Researcher: The target is a DUF1398 domain-containing protein from Actinomycetota: MSSAIENLQAAHERAAQLRPRAHGFPLVAEVLRQAGVNRYHHSIPSGTTLYLTDAGAVVMQADPVVSGMTDVAPWNRDALIAAIRTDQAGDTSYSQFTRSCWEAGVVNYDVDLSGRTCTYAGAGGEQYVESYPQVEVDQR

The starting binder is an antibody Fv, numbered sequentially along each chain: VH: DVQLVESGGGLVQPGGSLRLSCTVSGITLKKYWMTWVRQAPGKGLEYIGYIKKSGSTDYADSVKGRFTISKDTSKNTVYLQMNSLRAEDTAVYYCARLIVELGAFDLWGQGTLVTVSS VL: DIQMTQSPSTLSASVGDRVTITCQSSQNLINDAEVSWYQQKPGKAPKLLIYWGSRLQSGVPSRFSGSGSGTEFTLTISSLQPDDFATYYCAGSLYFGPYTFGQGTKLEIK

The two are predicted to dock like this:
Amino acid sequence: MSSAIENLQAAHERAAQLRPRAHGFPLVAEVLRQAGVNRYHHSIPSGTTLYLTDAGAVVMQADPVVSGMTDVAPWNRDALIAAIRTDQAGDTSYSQFTRSCWEAGVVNYDVDLSGRTCTYAGAGGEQYVESYPQVEVDQR
Amino acid sequence: DVQLVESGGGLVQPGGSLRLSCTVSGITLKKYWMTWVRQAPGKGLEYIGYIKKSGSTDYADSVKGRFTISKDTSKNTVYLQMNSLRAEDTAVYYCARLIVELGAFDLWGQGTLVTVSS
Amino acid sequence: DIQMTQSPSTLSASVGDRVTITCQSSQNLINDAEVSWYQQKPGKAPKLLIYWGSRLQSGVPSRFSGSGSGTEFTLTISSLQPDDFATYYCAGSLYFGPYTFGQGTKLEIK
Repeated sequence: MSSAIENLQAAHERAAQLRPRAHGFPLVAEVLRQAGVNRYHHSIPSGTTLYLTDAGAVVMQADPVVSGMTDVAPWNRDALIAAIRTDQAGDTSYSQFTRSCWEAGVVNYDVDLSGRTCTYAGAGGEQYVESYPQVEVDQR
Repeated sequence: DVQLVESGGGLVQPGGSLRLSCTVSGITLKKYWMTWVRQAPGKGLEYIGYIKKSGSTDYADSVKGRFTISKDTSKNTVYLQMNSLRAEDTAVYYCARLIVELGAFDLWGQGTLVTVSS
Repeated sequence: DIQMTQSPSTLSASVGDRVTITCQSSQNLINDAEVSWYQQKPGKAPKLLIYWGSRLQSGVPSRFSGSGSGTEFTLTISSLQPDDFATYYCAGSLYFGPYTFGQGTKLEIK
């Protein structure tokens, strides 16, 4: 098991222990950044995440959203914003969030942890970019 | 028809306490986040706090520690308990529904006046 | 917490004028989805006009529009009507932190 994988596992465990009530993602992102993650890319239909870290690249495979052949939904910016807002509020699970993004025409998203941005992308070259706030996480 | 009706406002002395109610009709309270917003006479709107579907709360710094938001879903009612009241708490108090998907307050009550004076 | 700074405080205009109200956030909001706009008449509760920075609430006349990104957001009334003389507020939150309203803009008949 590489040091990159060990760093990511420890980061996810630390994030789970520190989780704030209202704003989970900015905390998780800062914990990942402190663990050496620079950027990650999530493919929604496949459930695959590529982490780019100081200690090397890591792929994490989660449950795919789709199986077999399926059409990509048309890009729907309004539906995407609603899904993101509901997720930020803590009102959905991660699997519900990724399914809602898929149904809004999102095929992947990319998180830049130094720039603190999330970029959602559609099959036709569409993009939607959001920032997230800087948070402080104390080392213990 | 969907309505929010605030009640319980009145005159109270500094250091006193008062509990406001927001009765919700036409919708089920447990499905929504509810918010308190106040407006001092001749002034702008000031966020006080919200209560989530889950019952978790958030408060503005100006009222944290003195005000408590709660709800009773069986009565379809949200409460604002105000303690250690000060003259600057004099305001019309509104309750409002926060639509999470919109990040906005789409439905407001008519407000109830709280006056803090000797 | 974010802060919302609204300008101007008071705006005098005539029926038929195009008016613009500006709201500035203390933090960079790369997208406009975290800003909403409200209208309030004396003695009445506020009314939602715009959410996600630019989307009209149901029943709001199309002469109202919203735009902006980053730290600067605007509400525009393209052709002012008598019913539009009121006070206007922006509001925002970042990741459902505490909401903040702008100070308000009173729109008066000239």

Where does it sit?

Modeller: It spans a target helix carrying Arg77 to Ala89, the stretch from Tyr128 to Pro133, and a patch around Phe25 and Pro26. The light-chain loops make most of the contacts, while the heavy chain meets target Ala82 and Ala89. Every structure and shift in binding described here is a prediction, with no measurement behind it.

Researcher: What does light-chain N28Q do?

Modeller: Predicted binding is about the same, so the starting design remains the current lead. In CDR-L1, Asn28 makes a backbone hydrogen bond to target Ser131, whereas the longer Gln has no lasting contact. That bond seems to contribute little.

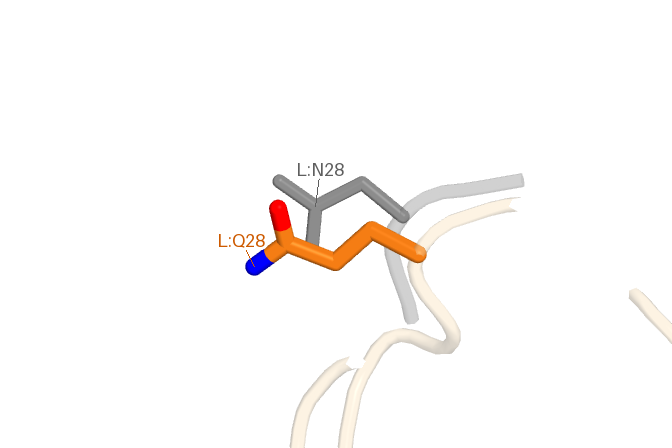
Light-chain N28Q has the old side chain in gray and the new in orange; target residues, blue elsewhere, are too distant to appear. These views use one predicted model apiece and draw its polar contacts as dashes; the text goes by what most predictions agree on, which may be fewer bonds.

Researcher: And light-chain D32N?

Modeller: Predicted affinity rises, and this becomes the current lead. Asp32 in CDR-L1 forms a salt bridge with target Arg77, which Asn only grazes. Taking water away from a charge can cost more than a salt bridge repays, which may be why the neutral amide does better.

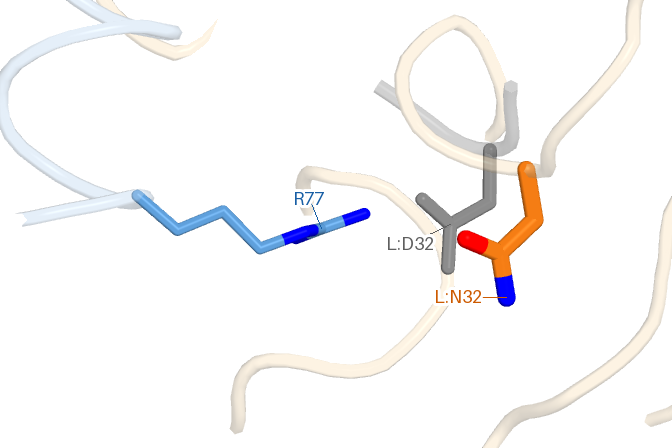
Light-chain D32N is shown with target Arg77.

Researcher: How does light-chain L94D fare?

Modeller: It scores below the current lead and is dropped. Leu94 in CDR-L3 rests against target Pro133, while Asp finds no stable partner. Light-chain Phe96 also leaves target Arg85, Gln88 and Ala89 for His23 and Pro133, and light-chain Ile30 reaches that proline too. A carboxylate probably suits the nonpolar ring poorly and unsettles the loop.

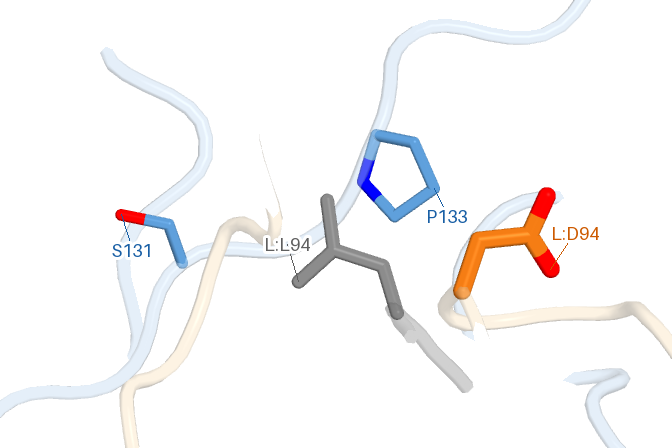
Light-chain L94D appears beside target Ser131 and Pro133.

Researcher: What about light-chain R55N?

Modeller: Predicted binding is weaker, so the change is not kept. Arg55 in CDR-L2 forms a salt bridge with target Asp78, which the shorter, neutral Asn hardly reaches. It may give up that pairing without offering anything in return.

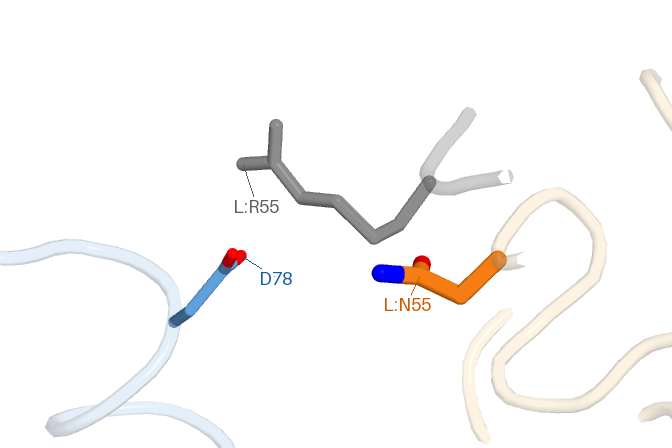
Light-chain R55N is drawn with target Asp78.

Researcher: What comes of heavy-chain E101D + light-chain I30L + light-chain Y95W?

Modeller: The combination is less likely to bind, by the model, and the current lead stays. Heavy-chain Asp101 in CDR-H3 still meets target Ala82. Light-chain residue 30 keeps target Ser131 but trades Thr117 and Val129 for Tyr132 and Pro133. In CDR-L3, Trp95 retains the tyrosine's partners, target Phe25, Pro26, Gln88, Tyr132 and Pro133. The shifted packing or bulkier ring could be responsible, but this step cannot separate the changes.

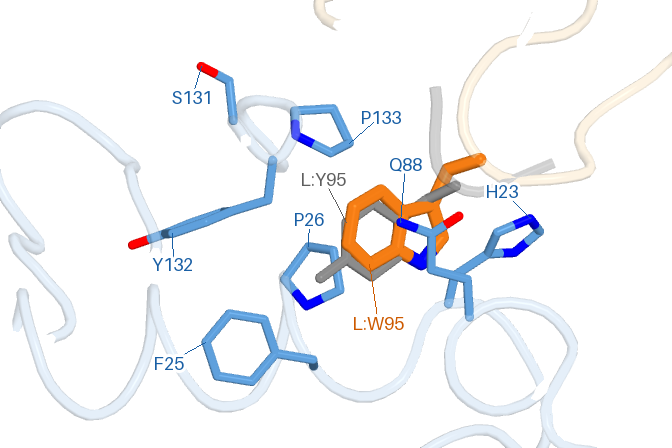
Light-chain Y95W is shown with target residues including Phe25, Pro26, Gln88 and Tyr132.

Researcher: And light-chain R55G?

Modeller: Predicted affinity falls sharply, and the change is discarded. The salt bridge to target Asp78 goes, and light-chain Trp52 loses its packing against target Asp78 and Ala82. A new hydrogen bond from heavy-chain Lys52 to the backbone of target Ala89 does not compensate, nor does light-chain Ile30 reaching target Pro133. Glycine's flexibility may loosen CDR-L2.

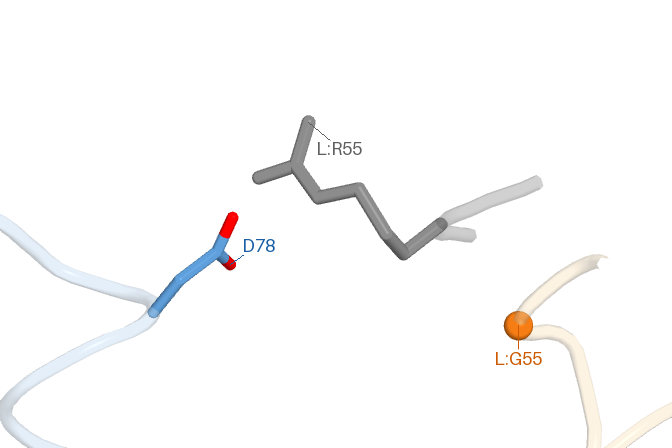
Light-chain R55G appears with target Asp78.

Researcher: What does light-chain R55S do?

Modeller: Predicted binding is stronger, so it joins D32N in the current lead. Ser also gives up the salt bridge to target Asp78 and has no persistent target contact, so losing that bridge cannot alone explain the Asn and Gly results. A small polar side chain may suit the loop's shape, but the contacts do not explain the gain.

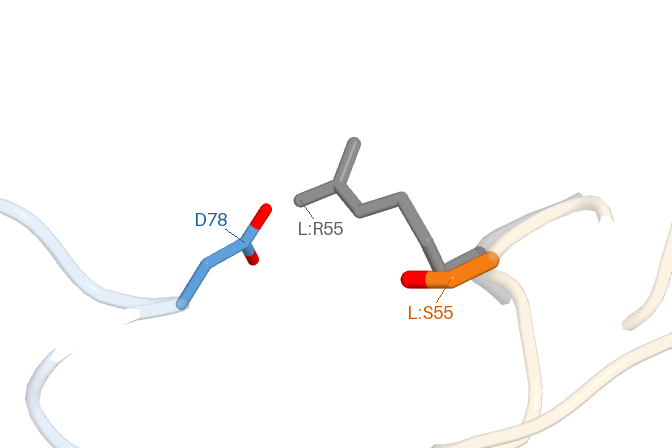
Light-chain R55S is shown with target Asp78.

Researcher: How about light-chain I30V?

Modeller: It scores about level with the current lead, which keeps Ile. This CDR-L1 residue lies along target Val129, Glu130 and Ser131, while the smaller Val touches only Val129. The extra reach appears to matter little.

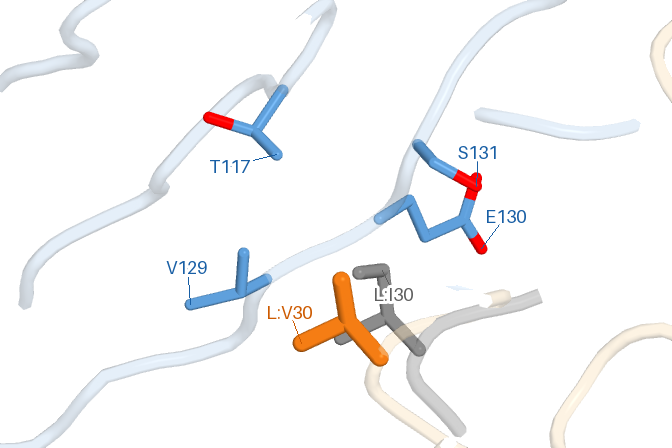
Light-chain I30V is drawn with target Thr117, Val129, Glu130 and Ser131.

Researcher: What happens with heavy-chain F105I + light-chain E34G + light-chain S93T?

Modeller: Predicted affinity falls, and none is carried forward. Light-chain Glu34 in CDR-L1 forms a salt bridge with target Arg85, though it also lies near the like charge of target Glu130. Gly merely brushes Arg85, and light-chain Ile30 loses contact with Glu130. Heavy-chain residue 105 in CDR-H3 and light-chain residue 93 in CDR-L3 have no regular target contact before or after, but could support the loops. The lost bridge is thus only one possible cause.

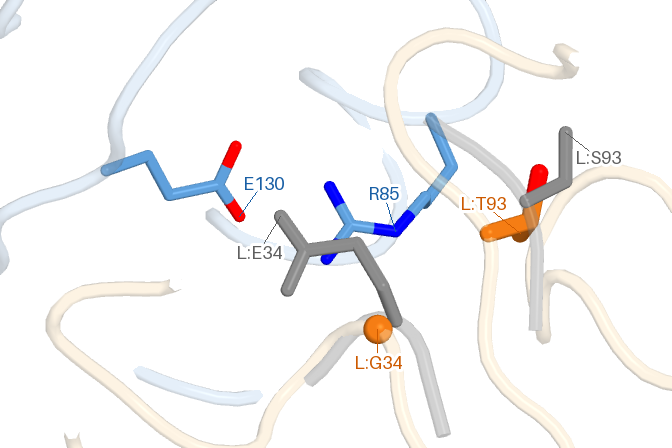
Light-chain E34G + S93T are shown with target Arg85 and Glu130.

Researcher: And light-chain Y95Q?

Modeller: It scores below the current lead and is set aside. Gln keeps target Pro26, Gln88 and Pro133 but loses Phe25 and Tyr132, while light-chain Ile30 picks up target Thr117. Both lost partners are aromatic, suggesting that this pocket prefers a ring.

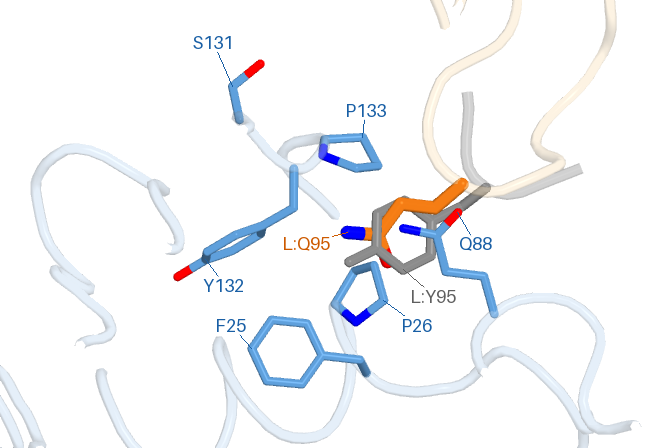
Light-chain Y95Q appears with target residues including Phe25, Pro26, Gln88 and Tyr132.

Researcher: What about light-chain L29F + Y95K + F96Y?

Modeller: This design is far less likely to bind, by the model, and is not kept. Beforehand, light-chain Leu29 in CDR-L1 skims target Ser131, light-chain Tyr95 fills the aromatic pocket, and light-chain Phe96 lies against target Arg85, Gln88 and Ala89. Afterwards the antibody cannot be placed reliably, so there are no new contacts to interpret. A charge in that pocket is a plausible cause, but the other changes may contribute.

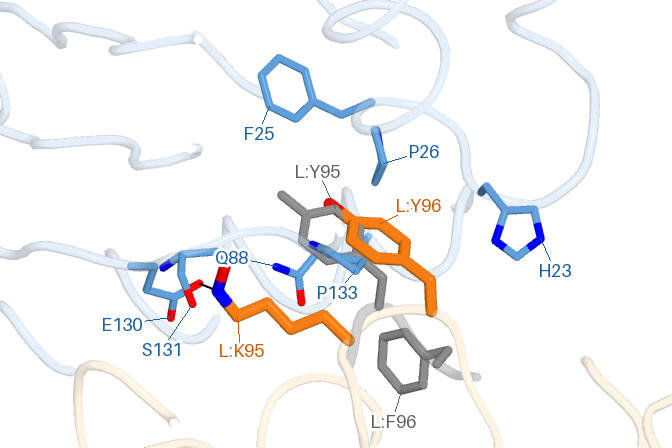
Light-chain Y95K + F96Y are drawn with target residues including His23, Phe25, Gln88 and Pro133.

Researcher: How does light-chain Y95L fare?

Modeller: Predicted binding is much weaker, and the current lead holds. Like Gln, Leu keeps target Pro26, Gln88 and Pro133 but loses Phe25 and Tyr132. In addition, light-chain Asn28 loses its bond to target Ser131, and light-chain Ile30 leaves target Val129 and Glu130. Heavy-chain Trp33 gains a hydrogen bond and packing with target Asp91, and light-chain Ile30's neighbour Asn31 meets target Glu130, without making up the difference. Hydrophobicity alone seems insufficient where a flat ring fits.

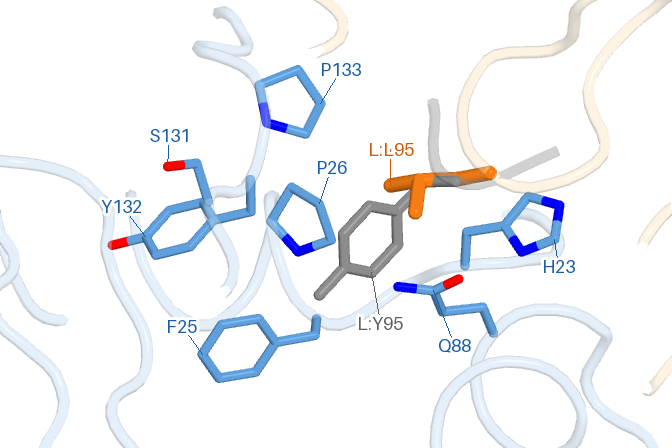
Light-chain Y95L is shown with target residues including Phe25, Pro26, Tyr132 and Pro133.

Researcher: What comes of light-chain A33V + Y95F + G97Q?

Modeller: Predicted affinity rises, and all three enter the current lead. Light-chain Phe95 keeps the tyrosine's packing partners, suggesting that the hydroxyl is dispensable. Gln97 in CDR-L3 reaches target Pro133, where Gly had no lasting contact. Val33 in CDR-L1 stays against target Ile81 but lacks alanine's backbone hydrogen bond to target Arg85, which also loses its salt bridge with light-chain Glu34. Better packing may outweigh those polar losses, though no single change can take the credit.

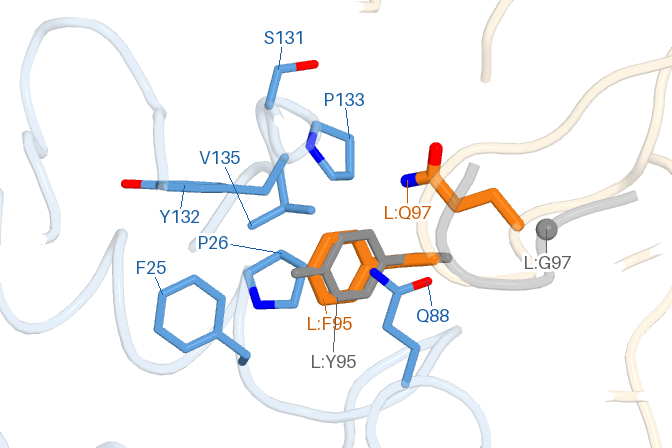
Light-chain Y95F + G97Q appear with target residues including Phe25, Tyr132, Pro133 and Val135.

Researcher: And heavy-chain Y59F?

Modeller: Predicted binding is essentially unchanged, so Tyr stays. Neither residue at this CDR-H2 position engages the target, which probably explains why removing the hydroxyl matters little.

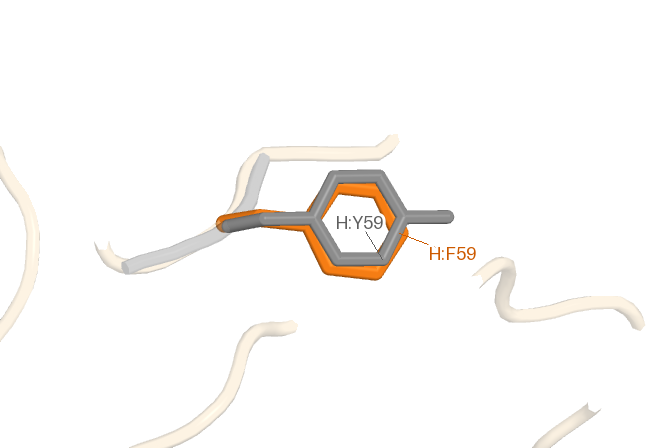
Heavy-chain Y59F is shown with no target residue near enough to draw.

Researcher: Which design is best overall?

Modeller: The one carrying light-chain D32N + A33V + R55S + Y95F + G97Q, which scores far above the start and has a confidently predicted interface: VH: DVQLVESGGGLVQPGGSLRLSCTVSGITLKKYWMTWVRQAPGKGLEYIGYIKKSGSTDYADSVKGRFTISKDTSKNTVYLQMNSLRAEDTAVYYCARLIVELGAFDLWGQGTLVTVSS VL: DIQMTQSPSTLSASVGDRVTITCQSSQNLINNVEVSWYQQKPGKAPKLLIYWGSSLQSGVPSRFSGSGSGTEFTLTISSLQPDDFATYYCAGSLFFQPYTFGQGTKLEIK

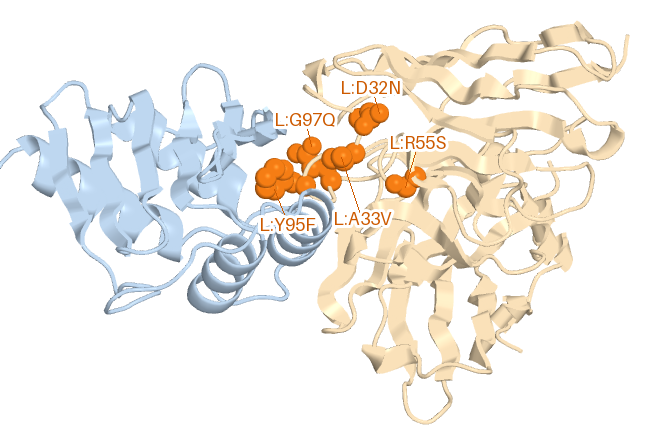
The whole final complex has the target in pale blue, the binder in pale orange and the side chains that differ from the start as orange spheres.

Researcher: What does this target want from a binder?

Modeller: The predictions favor Phe or Tyr at light-chain 95, against target Phe25 and Tyr132. Nonpolar light-chain Leu94 and Phe96 flank it, on target Pro133 and the helix respectively. That helix is also covered by light-chain Val33 and Trp52 and heavy-chain Trp33, Val100 and Glu101. Along the target strand, Ile or Val serves at light-chain 30, and light-chain Gln27, Asn28 and Asn31 supply hydrogen bonds. Heavy-chain Lys53 pairs with target Asp91, though its contribution is untested.

Salt bridges are not automatically favored: neutral Asn at light-chain 32 and Ser at 55 score above the charged originals. On the light chain, the predictions argue against Asp at 94, Gln or Leu at 95, and Asn or especially Gly at 55. Trp or Lys at 95 and Gly at 34 are suspect too, but appear only alongside other changes.